Reading a nanobody interface through its mutations

The target is an archaeal protein adenylyltransferase, or possibly one domain of it: MNRKQIAEEFSKSIDYPEIDKIILFGSVARGEDTEESDIDLLIVSGKKRETKDKLMRKVSDTLLKFGVYISAKVISKEEYENLENTHFISNIKREGVVLG

The binder starts as this nanobody, numbered sequentially along its chain: QVQLVESGGGLVQPGGSLRLSCAASGFTISDYYMTWVRQAPGKGPEWIADINTYGDTHRDDSTKGRFTISRDNAKNTLYLQMTSLKPEDTALYYCTALRYPDDDGGVAIYYRGPGTQVTVSS

Predicted starting complex, target first:
């Protein structure tokens, strides 16, 4: 089971119009994941609450099917722009993989 | 300390009805995304229905409206009302609870019960 492929499938399943960007980061993005690794996603959305609600079904489905947890952090476009100079966003820019 | 305990399963004839219960202790179910899942022998787990923290519900179209999820926050209990049961509904039924931490620094919290057996046979 390939965690990067699972992340790509998940990203396609949440092709919602309010989502601006989906970024894979962390150990999976670096190619350093193990059988115990979570999948870390940053999701930039124009409707944070609506996106979080829709994601819960998909996160649950991934756990049931693959036994793999998707750690999805949902932020607004304004939050993403305001955080651009932080260590968190700097790490995502260095290692992140845009999935959608 | 944390526990989910399903009950209400059993043997039922085709066309019958059952109400499954999932009693939770150690956490408040209204803070969690709650689901009912079933697993038949030799098959993978199958999502049946869910209810979010706002009380919105969704259910699997393949059950054609025969199954209804609800919760009673005062009793900290989740329910699955099943009607018009068919032999293909025979499975172990269990509930799950999933919550993202309120802050963005945590891993999701996931609980699963041991399940209750539903057997539909004439």
């Amino acid at each position: 089971m390939n965690r990067k492929q699972i992340a790509e499938e998940f990203s396609k399943s949440i092709d919602y119009p309010e989502i601006d960007k989906i970024i894979l980061f962390g150990s999976v993005a670096r190619g350093e994941d193990t059988e115990e690794s979570d999948i870390d996603l940053l999701i930039v959305s124009g409707k944070k609450r609506e996106t979080k609600d829709k994601l819960m079904r998909k996160v649950s489905d991934t756990l049931l099917k693959f036994g793999v947890y998707i750690s999805a952090k949902v932020i607004s476009k304004e939050e993403y722009e305001n955080l651009e100079n932080t260590h968190f966003i700097s790490n995502i820019k260095r290692e992140g993989v845009v999935l959608g | 300390q944390v526990q989910l305990v399903e009950s209400g399963g059993g043997l039922v004839q085709p066309g019958g009805s059952l109400r499954l219960s999932c009693a939770a202790s150690g956490f408040t179910i209204s803070d969690y995304y709650m689901t009912w899942v079933r697993q038949a022998p030799g098959k993978g787990p199958e999502w049946i229905a869910d209810i979010n923290t706002y009380g919105d519900t969704h259910r699997d179209d393949s059950t054609k409206g025969r199954f209804t999820i609800s919760r009673d926050n005062a009793k900290n209990t989740l329910y699955l009302q099943m009607t018009s049961l068919k032999p293909e509904d025979t499975a172990l039924y269990y509930c799950t609870a999933l919550r993202y931490p309120d802050d963005d620094g945590g891993v999701a919290i996931y609980y699963r019960g041991p399940g209750t057996q539903v057997t539909v046979s004439s």

Every structure and binding outcome here is a computed prediction, not a measurement.

What does Tyr54Val, in the binder's CDR2 loop, do to the design?

Result: It ranks worse than the start. Tyr54 lies against the target's Arg49, and a short valine may be unable to reach it. The variant has no reliable modelled position on the target, so its contacts are unknown.

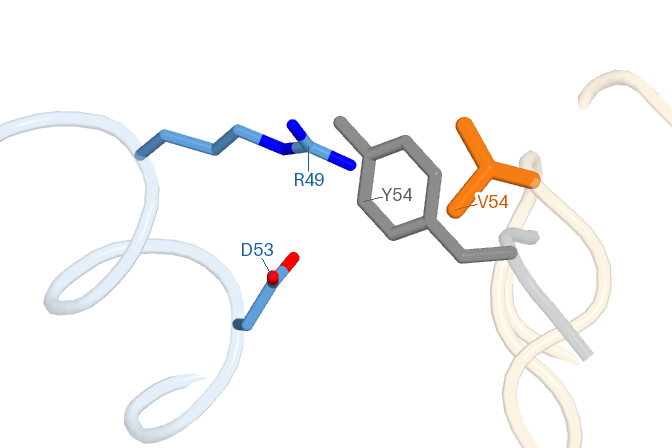
Tyr54Val near the target's Arg49 and Asp53, with the old side chain gray, the new one orange and target residues blue. Each close-up shows one of several predicted models, with close polar atoms joined by dashes; the text goes by what most predictions agree on, which may be fewer bonds.

How does a negative charge fare there, with Tyr54Asp?

Result: Predicted binding is weaker than for the start. Aspartate could in principle pair with the target's Arg49, but no dependable complex emerges. Charge seems a poor substitute for the ring.

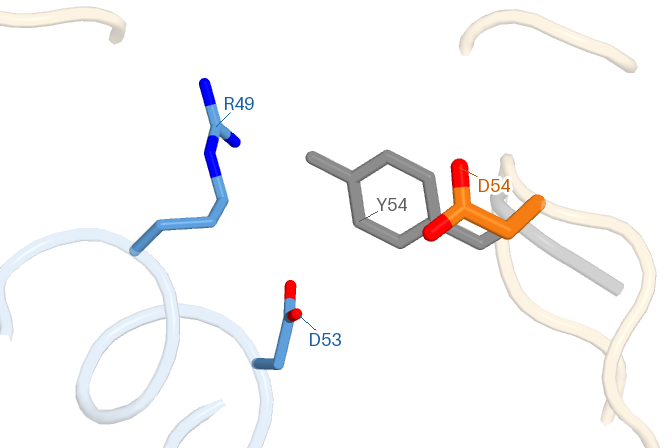
Tyr54Asp beside the target's Arg49 and Asp53.

What about Tyr110Thr, in CDR3?

Result: Predicted affinity is lower than for the start. Tyr110 rests on the target's Leu63, and threonine probably covers too little of that nonpolar side chain, though the variant's placement is too uncertain to tell.

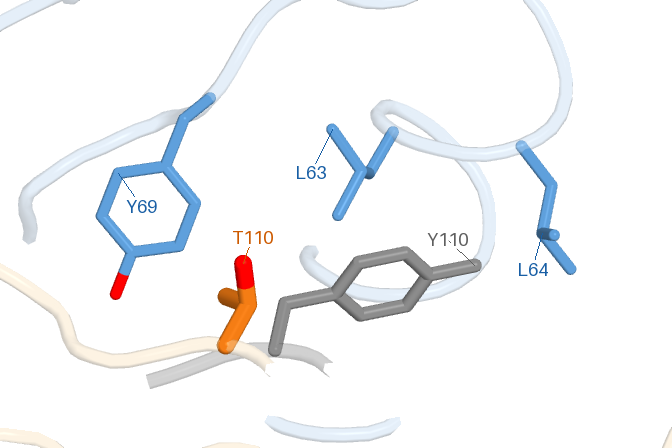
Tyr110Thr with the target's Leu63, Leu64 and Tyr69.

What happens when Tyr33Phe, in CDR1, accompanies Tyr54Asp?

Result: The pair ranks worse than the start, with no trustworthy binding geometry. Tyr33 normally sits against the target's Met56 and Arg57. Since Tyr54Asp is unfavorable alone, the effect of removing Tyr33's hydroxyl remains unclear.

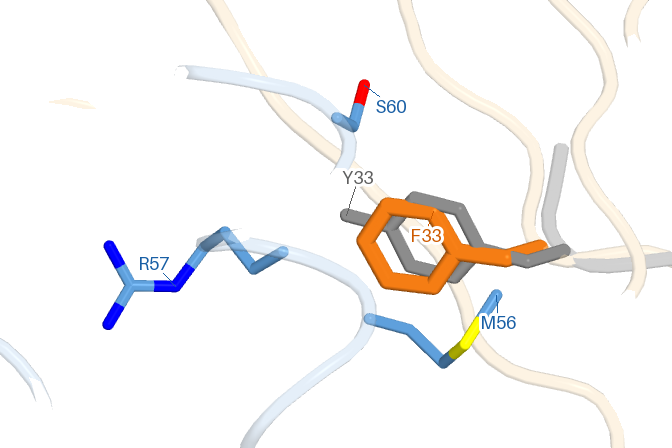
Tyr33Phe with the target's Met56, Arg57 and Ser60.

Does a neutral polar side chain suit CDR2, as in Tyr54Asn?

Result: Predicted binding is weaker, and the start remains the best design so far. Again the binder cannot be placed reliably. Valine, aspartate and asparagine all lack a broad ring, which suggests that this is what suits the target's Arg49.

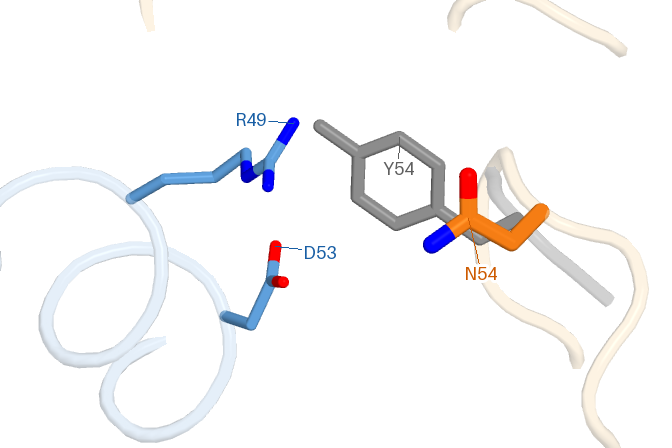
Tyr54Asn near the target's Arg49 and Asp53.

What comes of replacing two CDR3 glycines, with Gly105Phe and Gly106Leu?

Result: Predicted affinity is higher, and both mutations are carried forward. Gly105 only grazes the target's Lys73, whereas Phe105 nestles against its Lys52, Leu55, Met56, Val59 and Ala72. Leu106 brushes the target's Ser71, where glycine has no lasting contact. The binder shifts, and its Tyr100 leaves the target's Ala72. Burying the new ring plausibly helps, but neither mutation is tested alone.

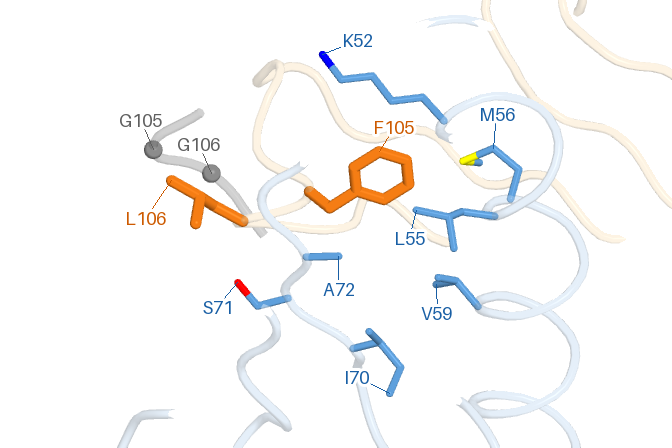
Gly105Phe and Gly106Leu, with the old binder overlaid on the new pose, among target residues including Lys52, Met56, Val59 and Ser71.

How do Tyr100Val and Ala108Asp act together in CDR3?

Result: The variant ranks far worse than the best design so far. Tyr100 lies on the target's Met56 and Val59 and hydrogen-bonds to its Ile70 backbone; valine keeps only Met56. Asp108 loses alanine's contact with the target's Tyr69. The binder's Val107 picks up the target's Val59 and Tyr69, apparently without compensating. Either the lost ring or the added charge could be responsible.

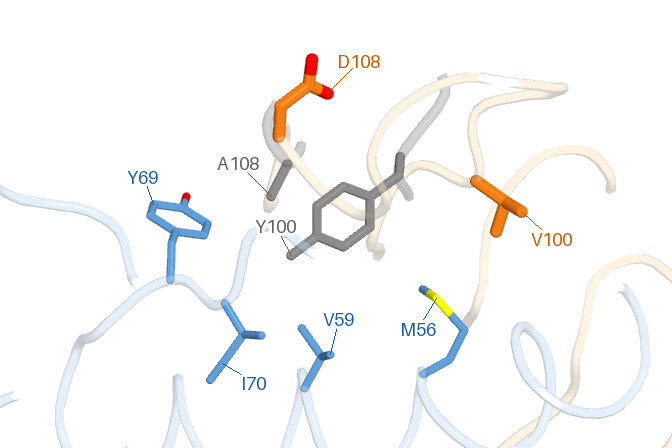
Tyr100Val and Ala108Asp with the target's Met56, Val59, Tyr69 and Ile70.

What does Ala108Pro do in the same loop?

Result: Predicted binding is stronger, making this the best design so far. Proline touches the target's Tyr69 just as alanine does, while the binder's Phe105 gains contacts with the target's Leu42, Lys73 and Phe88. Proline restricts the backbone, so it may hold the loop in a favorable shape.

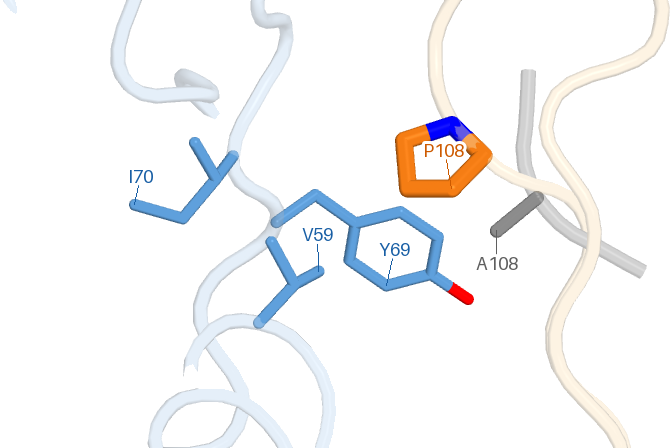
Ala108Pro beside the target's Val59, Tyr69 and Ile70.

Does removing a CDR2 charge with Asp50Ser matter?

Result: It ranks worse and is not kept. Asp50 only skims the target's Arg57, and serine makes no persistent contact. So light a touch explains little, although opposite charges can attract at a distance.

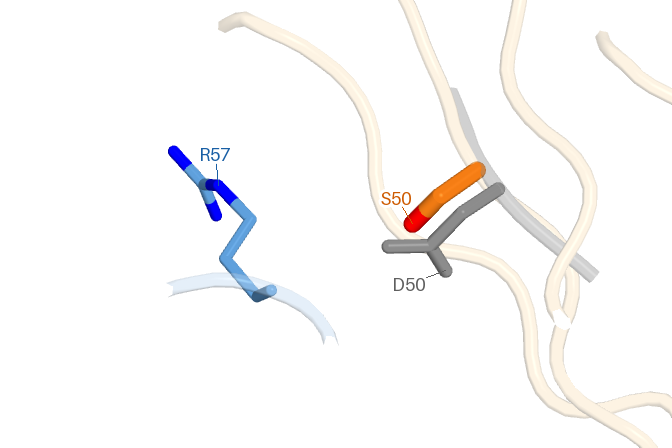
Asp50Ser near the target's Arg57.

What if Tyr110Phe removes a hydroxyl from CDR3?

Result: Predicted affinity is higher, and the mutation is kept. Tyrosine contacts the target's Leu63; phenylalanine also reaches Ser60 and Leu64 on that helix. The binder's Thr96 and Arg112 join it at Leu64, though Phe105 lets go of the target's Leu42 and Ala72. Given the threonine variant, this site seems to favor a large, nonpolar ring.

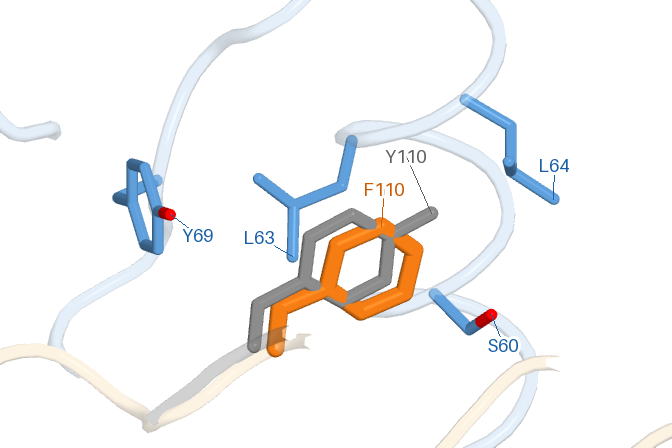
Tyr110Phe with the target's Ser60, Leu63, Leu64 and Tyr69.

How does the design respond to two new tyrosines, Asp50Tyr and Phe105Tyr?

Result: Predicted binding is far weaker than for the best design so far. Binder position 50 trades a faint contact with the target's Arg57 for one with its Asp53. Phe105 by now lies against the target's Phe25, Lys73 and Phe88, with a backbone hydrogen bond to Ser71; Tyr105 gains Ala72 but loses Phe88 and that bond. New polar links elsewhere, including a salt bridge from the binder's Asp60 to the target's Arg57, do not rescue it. This variant alone cannot separate the two mutations.

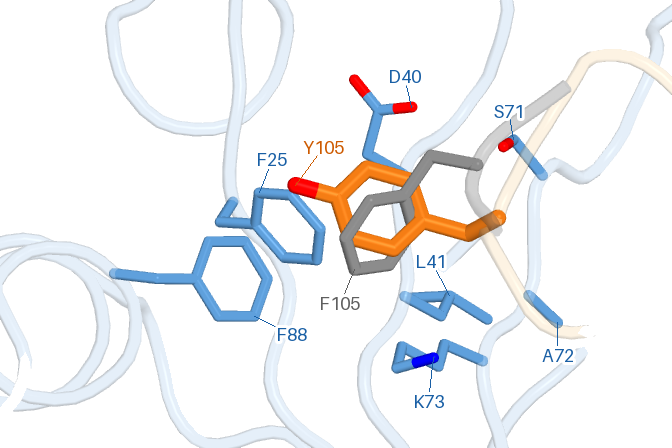
Phe105Tyr among target residues including Phe25, Ala72, Lys73 and Phe88.

What about adding rings with Asn52Tyr in CDR2 and Pro108Phe in CDR3?

Result: This pair ranks far worse. Asn52 hardly meets the target's Asp53, whereas Tyr52 hydrogen-bonds to its backbone and presses against it and Met56. Phe108 exchanges the target's Tyr69 for Val59, Ile70 and Ser71. Meanwhile the binder's Tyr100 loses its hold on Val59 and Ile70, and Phe110 leaves the target's Ser60. The added bulk may displace more valuable contacts than it creates.

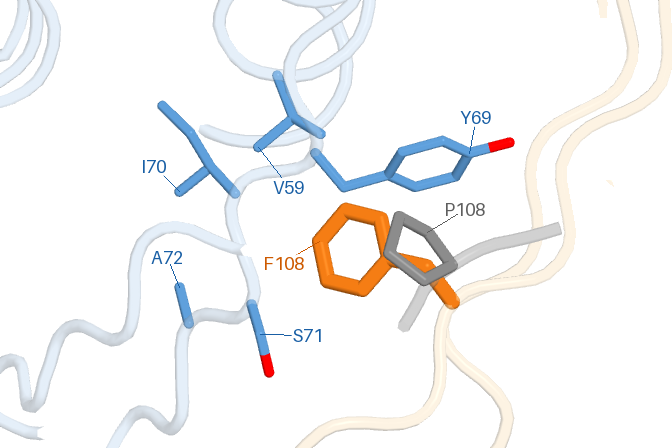
Pro108Phe with the target's Val59, Tyr69, Ile70, Ser71 and Ala72.

What does a polar residue of similar size do in CDR3, with Leu98Asn?

Result: Predicted affinity is far lower. Leu98 covers the target's Met56, Val59 and Ser60. Asparagine retains only Met56 and hydrogen-bonds to its backbone. That bond probably cannot repay the cost of putting an amide on a largely greasy surface.

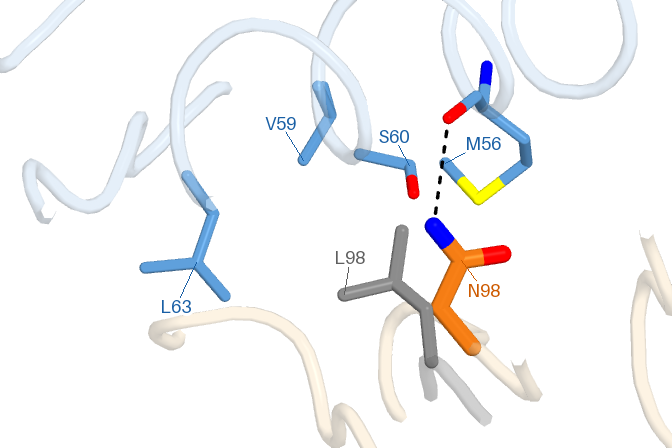
Leu98Asn with the target's Met56, Val59, Ser60 and Leu63.

What follows when Asp103Gln neutralizes a CDR3 charge?

Result: The ranking is about the same, and Asp103 stays. Aspartate forms a salt bridge with the target's Lys52 and a backbone hydrogen bond with its Lys73, while glutamine has no stable partner. The contacts do not explain why this costs so little.

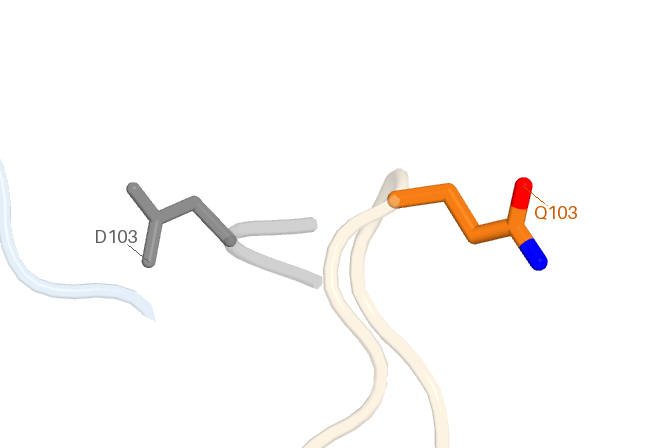
Asp103Gln, with the old binder overlaid on the new pose and no target residue near enough to draw.

And if Asp104Lys reverses the neighboring charge?

Result: Predicted binding is essentially unchanged, so Asp104 stays. It bridges to the target's Lys73 in the starting design but only grazes it in the best design so far. Lysine makes no lasting contact, suggesting that this position is now peripheral.

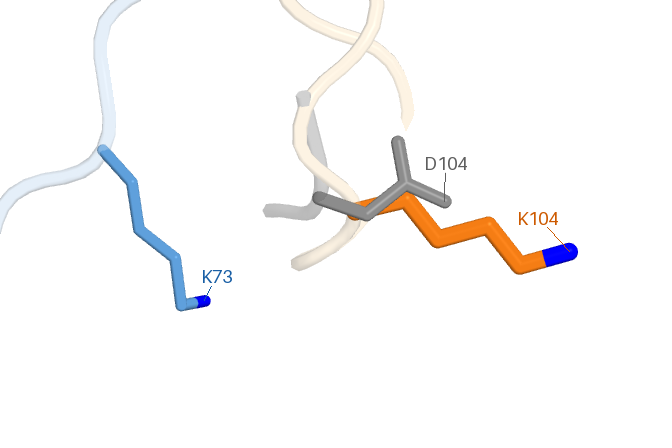
Asp104Lys near the target's Lys73.

How does Phe105Tyr fare on its own?

Result: It ranks about level with the best design so far and is not adopted. Tyrosine keeps the target's Phe25 and Phe88 while losing Lys73 and the bond to Ser71, so aromatic packing may be what matters. The earlier large drop therefore points to Asp50Tyr, alone or in combination with this mutation.

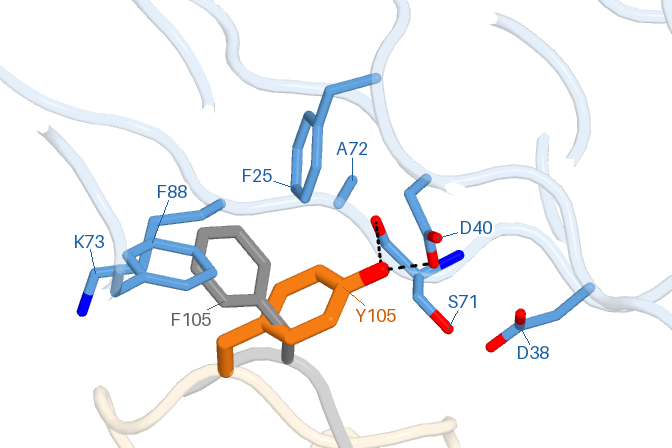
Phe105Tyr among target residues including Phe25, Ser71, Lys73 and Phe88.

The best design overall carries Gly105Phe, Gly106Leu, Ala108Pro and Tyr110Phe, has a confidently modelled interface, and ranks far better than the start: QVQLVESGGGLVQPGGSLRLSCAASGFTISDYYMTWVRQAPGKGPEWIADINTYGDTHRDDSTKGRFTISRDNAKNTLYLQMTSLKPEDTALYYCTALRYPDDDFLVPIFYRGPGTQVTVSS

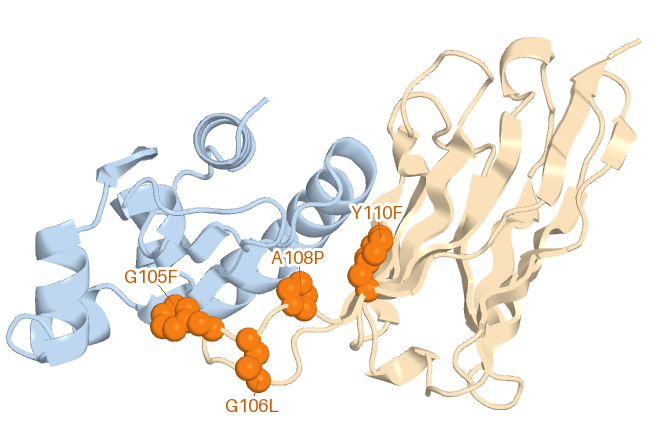
The whole final complex, with the target pale blue, the binder pale orange and side chains that differ from the start as orange spheres.

The predictions favor a binder that covers the target's helical surface from Met56 to Leu64 with nonpolar and aromatic side chains. That means leucine at binder position 98, phenylalanine at 110, and probably tyrosine at 100, which also bonds to the target's Ile70 backbone. The binder's Tyr33 and Trp47 lie against the target's Arg57, while framework residues Val37, Pro45 and Tyr94 help enclose its Leu64.

Around this core, the models favor Tyr54 against the target's Arg49, an aromatic ring at 105 against its Phe25 and Phe88, proline at 108 beside its Tyr69, and aspartate at 50 near its Arg57. The binder's negative charges at 103 and 104 each appear dispensable. The predictions disfavor shrinking the interface rings, making position 98 polar, and adding bulk that dislodges Tyr100, even when new hydrogen bonds come with the change.